Researcher: The target is a 2'-5' RNA ligase family protein from an unclassified Leptolyngbya.

Target sequence: MVNLSFWLMPEEDHRIPLAKLIEQLSDRFQSTPFTPHVTLGSGVVPWAIADLPTHLDPLVKTIPPLSLNPEPPETSDRFSKTLFIPLKTTPALTHLVTSLQQTVPASLTDCNQPHISLLYKTGVDAAAIAASLTLPLATIAFSELWAIAAPQQFESQADVQHLQCLYRGQLGDTWQNA

Starting minibinder: NQSDADAADLAALQAAFNQQMDNYIAARREARRRGGGADAELLDKILELIIDEFLAAIERFQQRQQQ

This is the structural model for those sequences.
Amino acid sequence: MVNLSFWLMPEEDHRIPLAKLIEQLSDRFQSTPFTPHVTLGSGVVPWAIADLPTHLDPLVKTIPPLSLNPEPPETSDRFSKTLFIPLKTTPALTHLVTSLQQTVPASLTDCNQPHISLLYKTGVDAAAIAASLTLPLATIAFSELWAIAAPQQFESQADVQHLQCLYRGQLGDTWQNA
Amino acid sequence: NQSDADAADLAALQAAFNQQMDNYIAARREARRRGGGADAELLDKILELIIDEFLAAIERFQQRQQQ
């Protein structure tokens, strides 16, 4: 039994600037940096790690890459959403989340408020950054699905350090981009 | 008044950051098409500076607000 978090990953041109922003924010607030992503759901899954490709490859091959539109950044008191970029839900994203829920033999957390987190650090005042930050990414393209081993309670910098990518899949059937 | 001036300063900061990031993304796409490794190192440094300047400017703006 492994607790998995399923991540939708930005394509390279968007991932690099987001990752750098996360890195520099994490340095300024003395927190652990992480890879930019949208969490689609998390749950305890009865799969052997070696079988992840067998279970997930059929899903990722049927879902094309998708684009989401960012909204103004927000803050919250939650560790995993200290400073984040909300994303507008689309039918394509809903289809991916539903298809993931049908593929995974576990109850997954919902994805009603898709977002990209920029900082994992409670107790900091990020409101001025949220009010001032505007990313020039009118649309963010997403091209990969990852499965991440994660602690079930995700509340500390040590928990961030325990994140481990166990599976990476390319969305759609695009042989030229492999 | 001061409230209007602060809003204008913040909007200018956001506009400058957005323009620099748009320029960076366009340059990175062009460099990837050309296969330029030396361009990639320069672009990474430029990105670091764009973000450093933005975060430093936000910090200075916050410090003025706290006086």
């Amino acid at each position: 039994m492994v607790n998995l978090s399923f991540w939708l990953m930005p394509e390279e041109d968007h991932r690099i600037p987001l990752a750098k922003l996360i890195e520099q924010l994490s340095d300024r607030f003395q927190s652990t940096p992480f890879t930019p992503h949208v969490t689609l759901g998390s749950g305890v899954v009865p799969w052997a790690i070696a079988d992840l490709p067998t279970h997930l490859d059929p899903l990722v091959k049927t879902i094309p890459p998708l684009s989401l539109n960012p909204e103004p950044p927000e803050t919250s008191d939650r560790f995993s959403k200290t400073l984040f970029i909300p994303l507008k839900t689309t039918p394509a994203l809903t289809h991916l989340v539903t298809s993931l829920q049908q593929t995974v033999p576990a109850s997954l957390t919902d994805c009603n408020q898709p977002h990209i987190s920029l900082l994992y650090k409670t107790g900091v005042d990020a409101a001025a950054i949220a009010a001032s930050l505007t990313l020039p990414l009118a649309t963010i393209a997403f091209s990969e699905l990852w499965a991440i081993a994660a602690p079930q309670q995700f509340e500390s910098q040590a928990d961030v350090q325990h994140l481990q990518c166990l599976y990476r899949g390319q969305l759609g059937d695009t042989w030229q981009n492999a | 008044n001061q409230s209007d001036a602060d809003a204008a300063d913040l909007a200018a900061l956001q506009a400058a950051f957005n323009q620099q990031m748009d320029n960076y993304i366009a340059a990175r796409r062009e460099a990837r098409r050309r296969g330029g490794g030396a361009d990639a190192e320069l672009l990474d440094k430029i990105l670091e500076l764009i973000i450093d300047e933005f975060l430093a400017a936000i910090e200075r703006f916050q410090q003025r607000q706290q006086q």

Modeller: Every structure and binding outcome here is predicted, and none is measured.

Researcher: M21, in the binder's first helix, rests against target P136. Tell me whether M21->V affects binding.

Modeller: It seems to: predicted binding improves greatly, and this variant becomes the reference, the design that subsequent changes build on and are judged against. V21 touches both target P17 and P136. Binder F17 shifts from target L133 to P136, and binder L55 gains target L21. A compact, branched side chain probably lets the helix settle against both prolines.

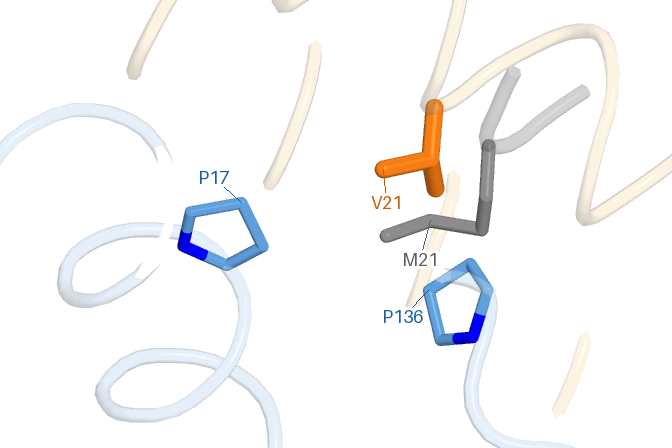
M21->V beside target P17 and P136, with the old side chain gray, the new one orange and target residues blue. Each close-up shows one of several predicted models, with close polar atoms joined by dashes; the text goes by what most predictions agree on, which may be fewer bonds.

Researcher: Binder Q14 hydrogen-bonds to the backbone of target S132, N18 lies against target P136, and A56, in the second helix, just grazes target R28. Is Q14->R/N18->R/A56->D an upgrade?

Modeller: Yes, a predicted upgrade, and all three changes enter the reference. R14 bonds to the target backbone at A131 and S132, R18 bonds to target T134 and the L135 backbone, and D56 forms a salt bridge with target R28. Long hydrogen-bond donors plausibly suit this exposed backbone, though no single change can take the credit.

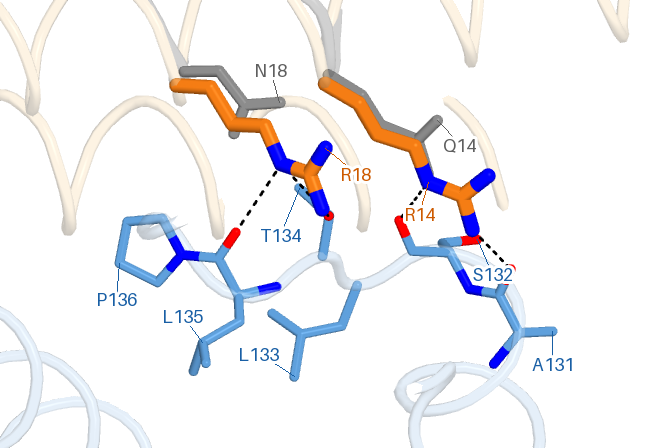
Q14->R/N18->R beside target residues A131 through P136.

Researcher: Binder L55 sits against L21, Q24, L25 and R28 on a target helix. Is binding preserved in the L55->T variant?

Modeller: No, it's predicted to be sharply reduced, so L55 stays. The variant has no reliable bound arrangement. Threonine is shorter and more polar, and probably cannot cover the target's two leucines as leucine does.

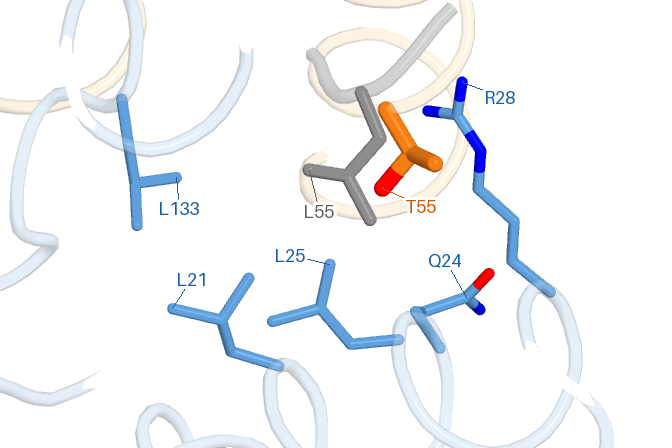
L55->T with target L21, Q24, L25, R28 and L133.

Researcher: Binder L10 touches target S132, while D52 and D56 both pair with target R28. What is your verdict on L10->V/D52->S/D56->N: a help, a hindrance, or neither?

Modeller: Neither, really, in the predictions, so the reference stands. V10 still touches target S132, S52 makes a backbone hydrogen bond with target Q24, and N56 hydrogen-bonds to target R28. The salt bridges may be dispensable because binder E59 still pairs with that arginine.

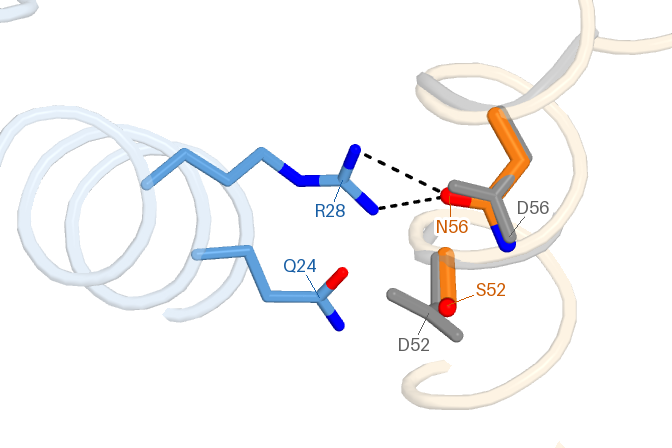
D52->S/D56->N near target Q24 and R28.

Researcher: In the binder's second helix, I51 contacts target K20, L21 and Q24, D52 pairs with target R28, and Q62 meets target A128 and I129. Does I51->V/D52->S/Q62->I show enhanced affinity over the reference?

Modeller: Yes, predicted affinity is enhanced, and this becomes the reference. V51 keeps the same partners, and S52 makes backbone hydrogen bonds with target Q24 and R28. I62 gives up a hydrogen bond but lies across target A128, I129 and S132. Extra nonpolar coverage there may help, although its effect isn't separated from the other changes.

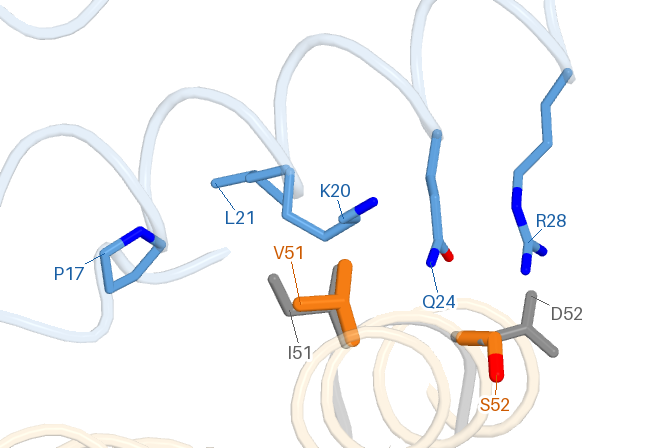
I51->V/D52->S with target P17, K20, L21, Q24 and R28.

Researcher: Binder R14 bonds to the target backbone from A131 to L133, Y24 covers target I16 and P17, and E48 engages target K20 and Q24. Tell me whether R14->Q/Y24->N/E48->D affects binding.

Modeller: It doesn't appear to in the predictions, and the reference is kept. Q14 retains a bond to the target's S132 backbone, N24 makes no lasting contact, and D48 pairs with target K20, as binder D44 now does too. Neither R14 nor the Y24 ring seems essential, though the added salt bridge could mask a loss.

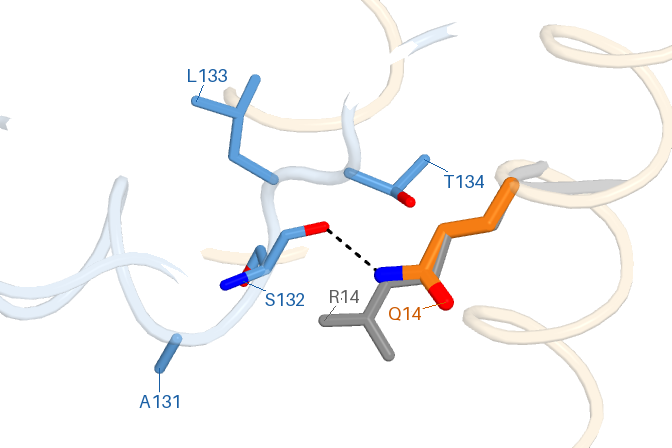
R14->Q beside target A131, S132, L133 and T134.

Researcher: Binder E48 pairs with target K20 but also lies near the like-charged target E23. Is E48->D alone an upgrade?

Modeller: No, more of a predicted sidegrade, so E48 stays. D48 keeps the same partners, and binder D44 again picks up target K20. The shorter acid remains close to target E23, so any repulsion probably persists.

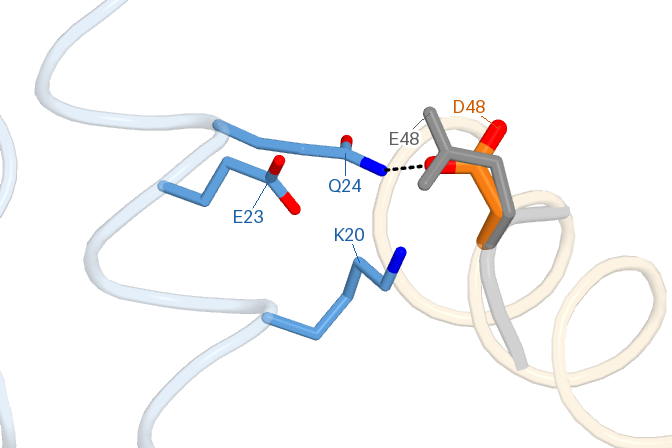
E48->D among target K20, E23 and Q24.

Researcher: Binder F17 leans on P136 in a target loop. Is binding preserved with F17->Y?

Modeller: Yes, essentially preserved as modelled, and the reference keeps F17. Tyrosine holds on to target P136 and adds T134. The shared aromatic ring probably does the useful work, with little gained from the hydroxyl.

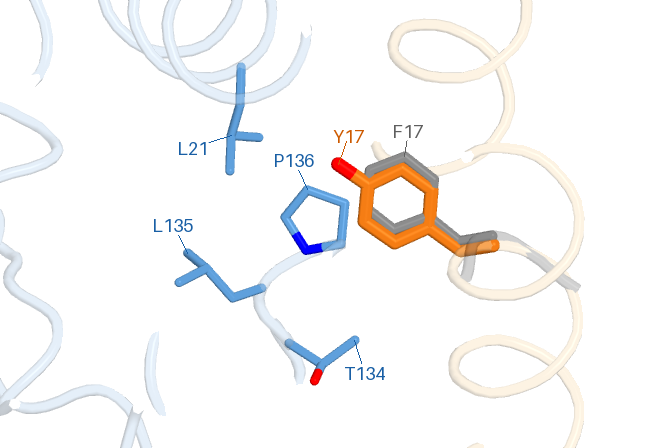
F17->Y with target L21, T134, L135 and P136.

Researcher: Binder V21 touches target P17 and P136, R29 pairs with target E11 and D13, and L47 lies on target I16, P17 and K20. Is V21->L/R29->D/L47->K a help, a hindrance, or neither?

Modeller: A severe hindrance to predicted binding, and it is dropped. No dependable complex emerges, so I can only infer why. D29 would face acids, K47 would put charge on a nonpolar patch beside a target lysine, and L21 might crowd the prolines. Any of these could be responsible.

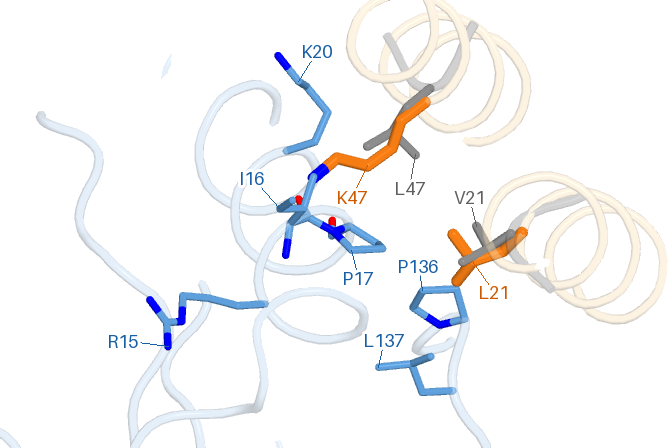
V21->L/L47->K laid onto the reference's pose, with target R15, I16, P17, K20, P136 and L137.

Researcher: Binder F17 contacts target P136, L47 covers target I16, P17 and K20, and L55 covers the patch around target L21 and L25. Does F17->V/L47->W/L55->F show enhanced affinity?

Modeller: No, predicted affinity is greatly diminished, and the reference holds. The binder cannot be placed with confidence. Bulky rings may not fit where the leucines do, and valine may fall short of the target loop, but these effects can't be disentangled.

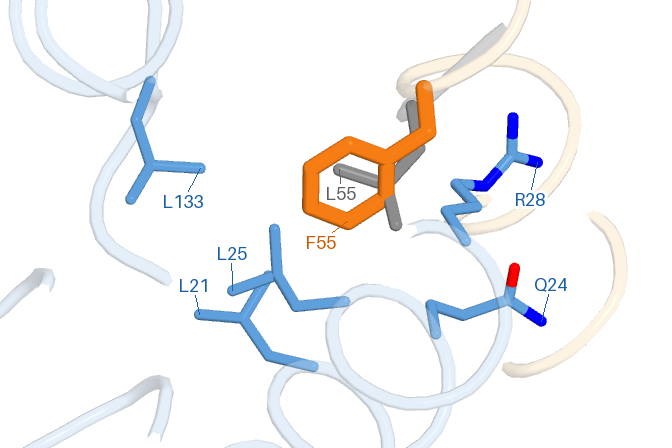
L55->F with target L21, Q24, L25, R28 and L133.

Researcher: Binder Y24 lies over target I16 and P17. Tell me whether Y24->W affects binding.

Modeller: It doesn't appear to alter computed binding, so Y24 remains. Tryptophan covers the same residues, while binder I25 loses target P17 and binder D44 gains target K20. Since asparagine is also tolerated in a combined variant, position 24 looks permissive.

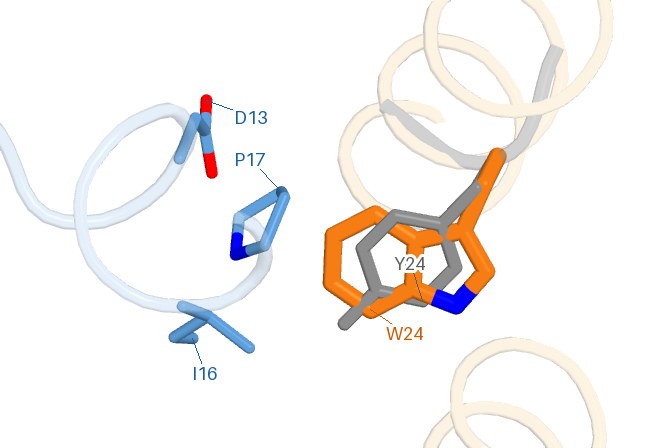
Y24->W near target D13, I16 and P17.

Researcher: Binder V21, Y24 and I25 all touch target P17, with V21 also reaching target P136 and Y24 target I16. Is V21->F/Y24->L/I25->L an upgrade?

Modeller: No, a large predicted downgrade, and it is set aside. F21 touches both prolines and target L137, L24 has no stable contact, and L25 moves to target D13. Binder E48 and S52 also lose their backbone hydrogen bonds with target Q24. A bulky residue at 21 may displace the binder, which fits valine's advantage over methionine, but the other changes could contribute.

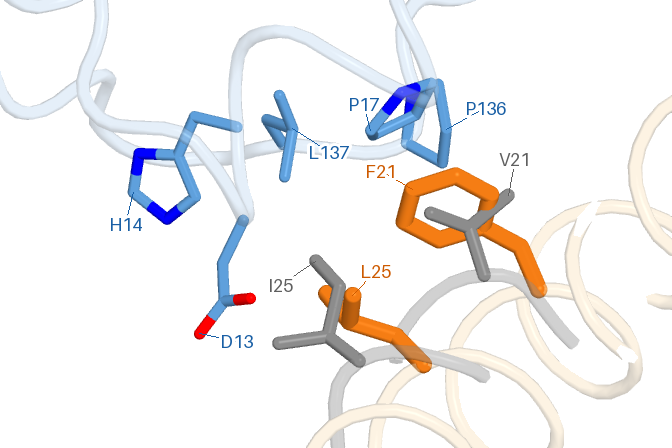
V21->F/I25->L with target D13, H14, P17, P136 and L137.

Researcher: Binder E59 lies along target R28 and forms a salt bridge with it. Is binding preserved with E59->D?

Modeller: Yes, predicted binding is essentially preserved, and the reference is unchanged. D59 loses the packing but keeps the salt bridge, suggesting that side-chain length matters little here.

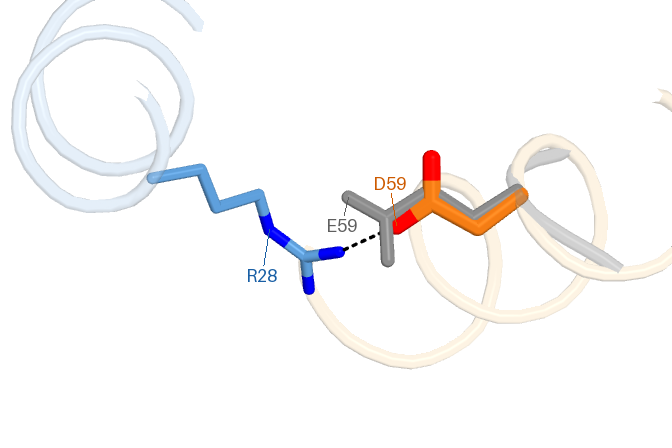
E59->D beside target R28.

Researcher: Binder R32 forms a salt bridge with target D13. What is your verdict on R32->N?

Modeller: Neither a help nor a hindrance, as modelled, so R32 stays. N32 no longer holds on to the target, and binder D44 gains target K20. Binder R28 and R29 already pair with target D13, which may make R32 redundant.

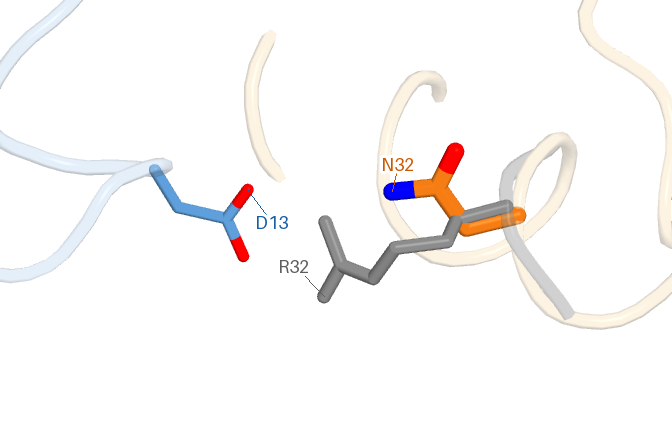
R32->N near target D13.

Researcher: Binder R14 bonds to the target backbone around S132, F17 touches target P136, and V51 meets target K20, L21 and Q24. Does R14->K/F17->Y/V51->T show enhanced affinity?

Modeller: No, expected affinity is comparable, and none is adopted. K14 loses the backbone bonds but still rests on target S132 and T134, Y17 adds target T134, and T51 keeps valine's partners. Threonine closely matches valine's shape, which may explain why it is tolerated here yet costly in place of binder L55.

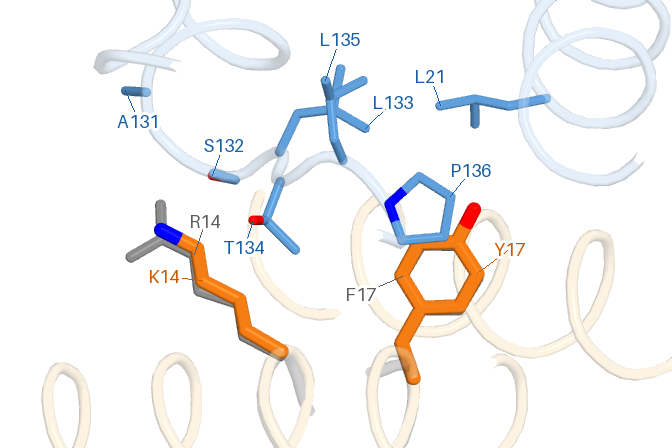
R14->K/F17->Y with target L21 and A131 through P136.

Researcher: Binder R28 pairs with target E12 and D13 and touches I16, R29 pairs with target E11 and D13, and I58 contacts target S132. Tell me whether R28->N/R29->F/I58->V affects binding.

Modeller: It seems to: predicted binding weakens drastically, so the reference stands. There is no trustworthy bound structure to inspect. Removing both positive charges opposite the target's acidic cluster is a likely cause, although I58->V cannot be ruled out.

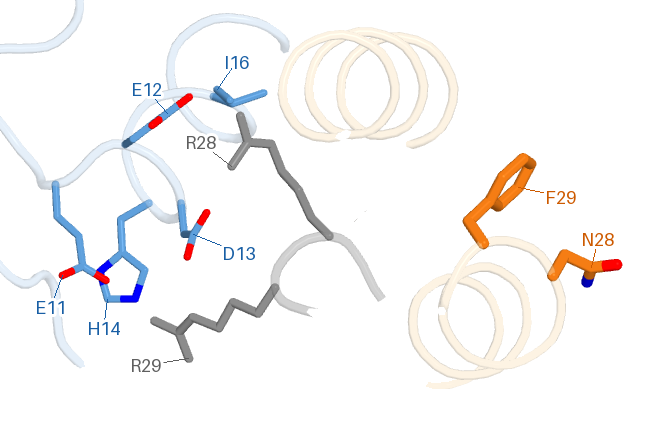
R28->N/R29->F laid onto the reference's pose, with target E11, E12, D13, H14 and I16.

Researcher: Q66, near the binder's C-terminus, has no consistent target contact. Is Q66->M an upgrade?

Modeller: No, a predicted sidegrade, and Q66 is retained. Methionine finds no stable partner either, probably because this position lies beyond the interface.

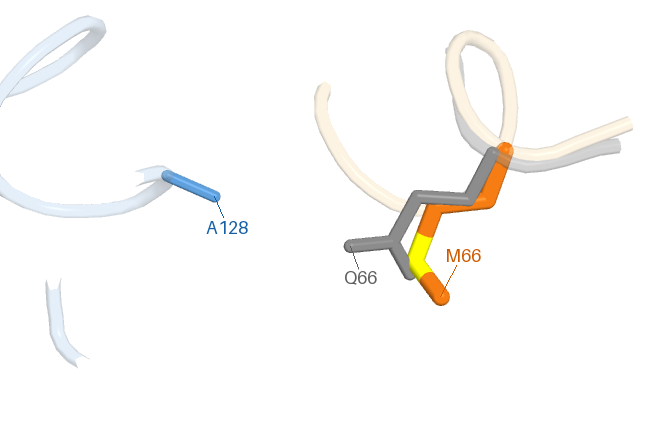
Q66->M with target A128.

Researcher: Which design comes out best overall?

Modeller: The one carrying Q14->R/N18->R/M21->V/I51->V/D52->S/A56->D/Q62->I. It is predicted to bind far better than the start, with a confidently modelled interface.

Final sequence: NQSDADAADLAALRAAFRQQVDNYIAARREARRRGGGADAELLDKILELIVSEFLDAIERFIQRQQQ

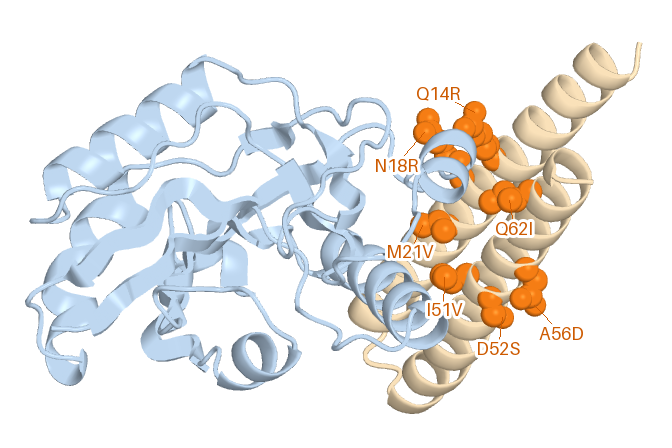
The whole final complex, with the target pale blue, the binder pale orange and side chains that differ from the start as orange spheres.

Researcher: What does this target want from a binder?

Modeller: The predictions favor closely fitting nonpolar side chains at the center. The clearest cases, each isolated by a single change, are binder V21 against target P17 and P136, and binder L55 against target L21 and L25. Binder L47, V51 and I62 extend that surface, though their evidence comes from combined changes.

Around this core, the favored design sets binder R28 and R29 opposite target E11, E12 and D13, acids at binder 56 and 59 opposite target R28, and hydrogen-bond donors at binder 14 and 18 along target A131 to L135. Binder positions 14, 24, 32, 48, 59 and 66 tolerate at least some substitutions, and an extra contact does not guarantee better predicted binding.

The predictions argue against a small polar residue at binder 55 and methionine at 21. With less certainty about individual blame, they also disfavor bulky rings at binder 21, 47 and 55, a positive charge at 47, and stripping the arginines from 28 and 29.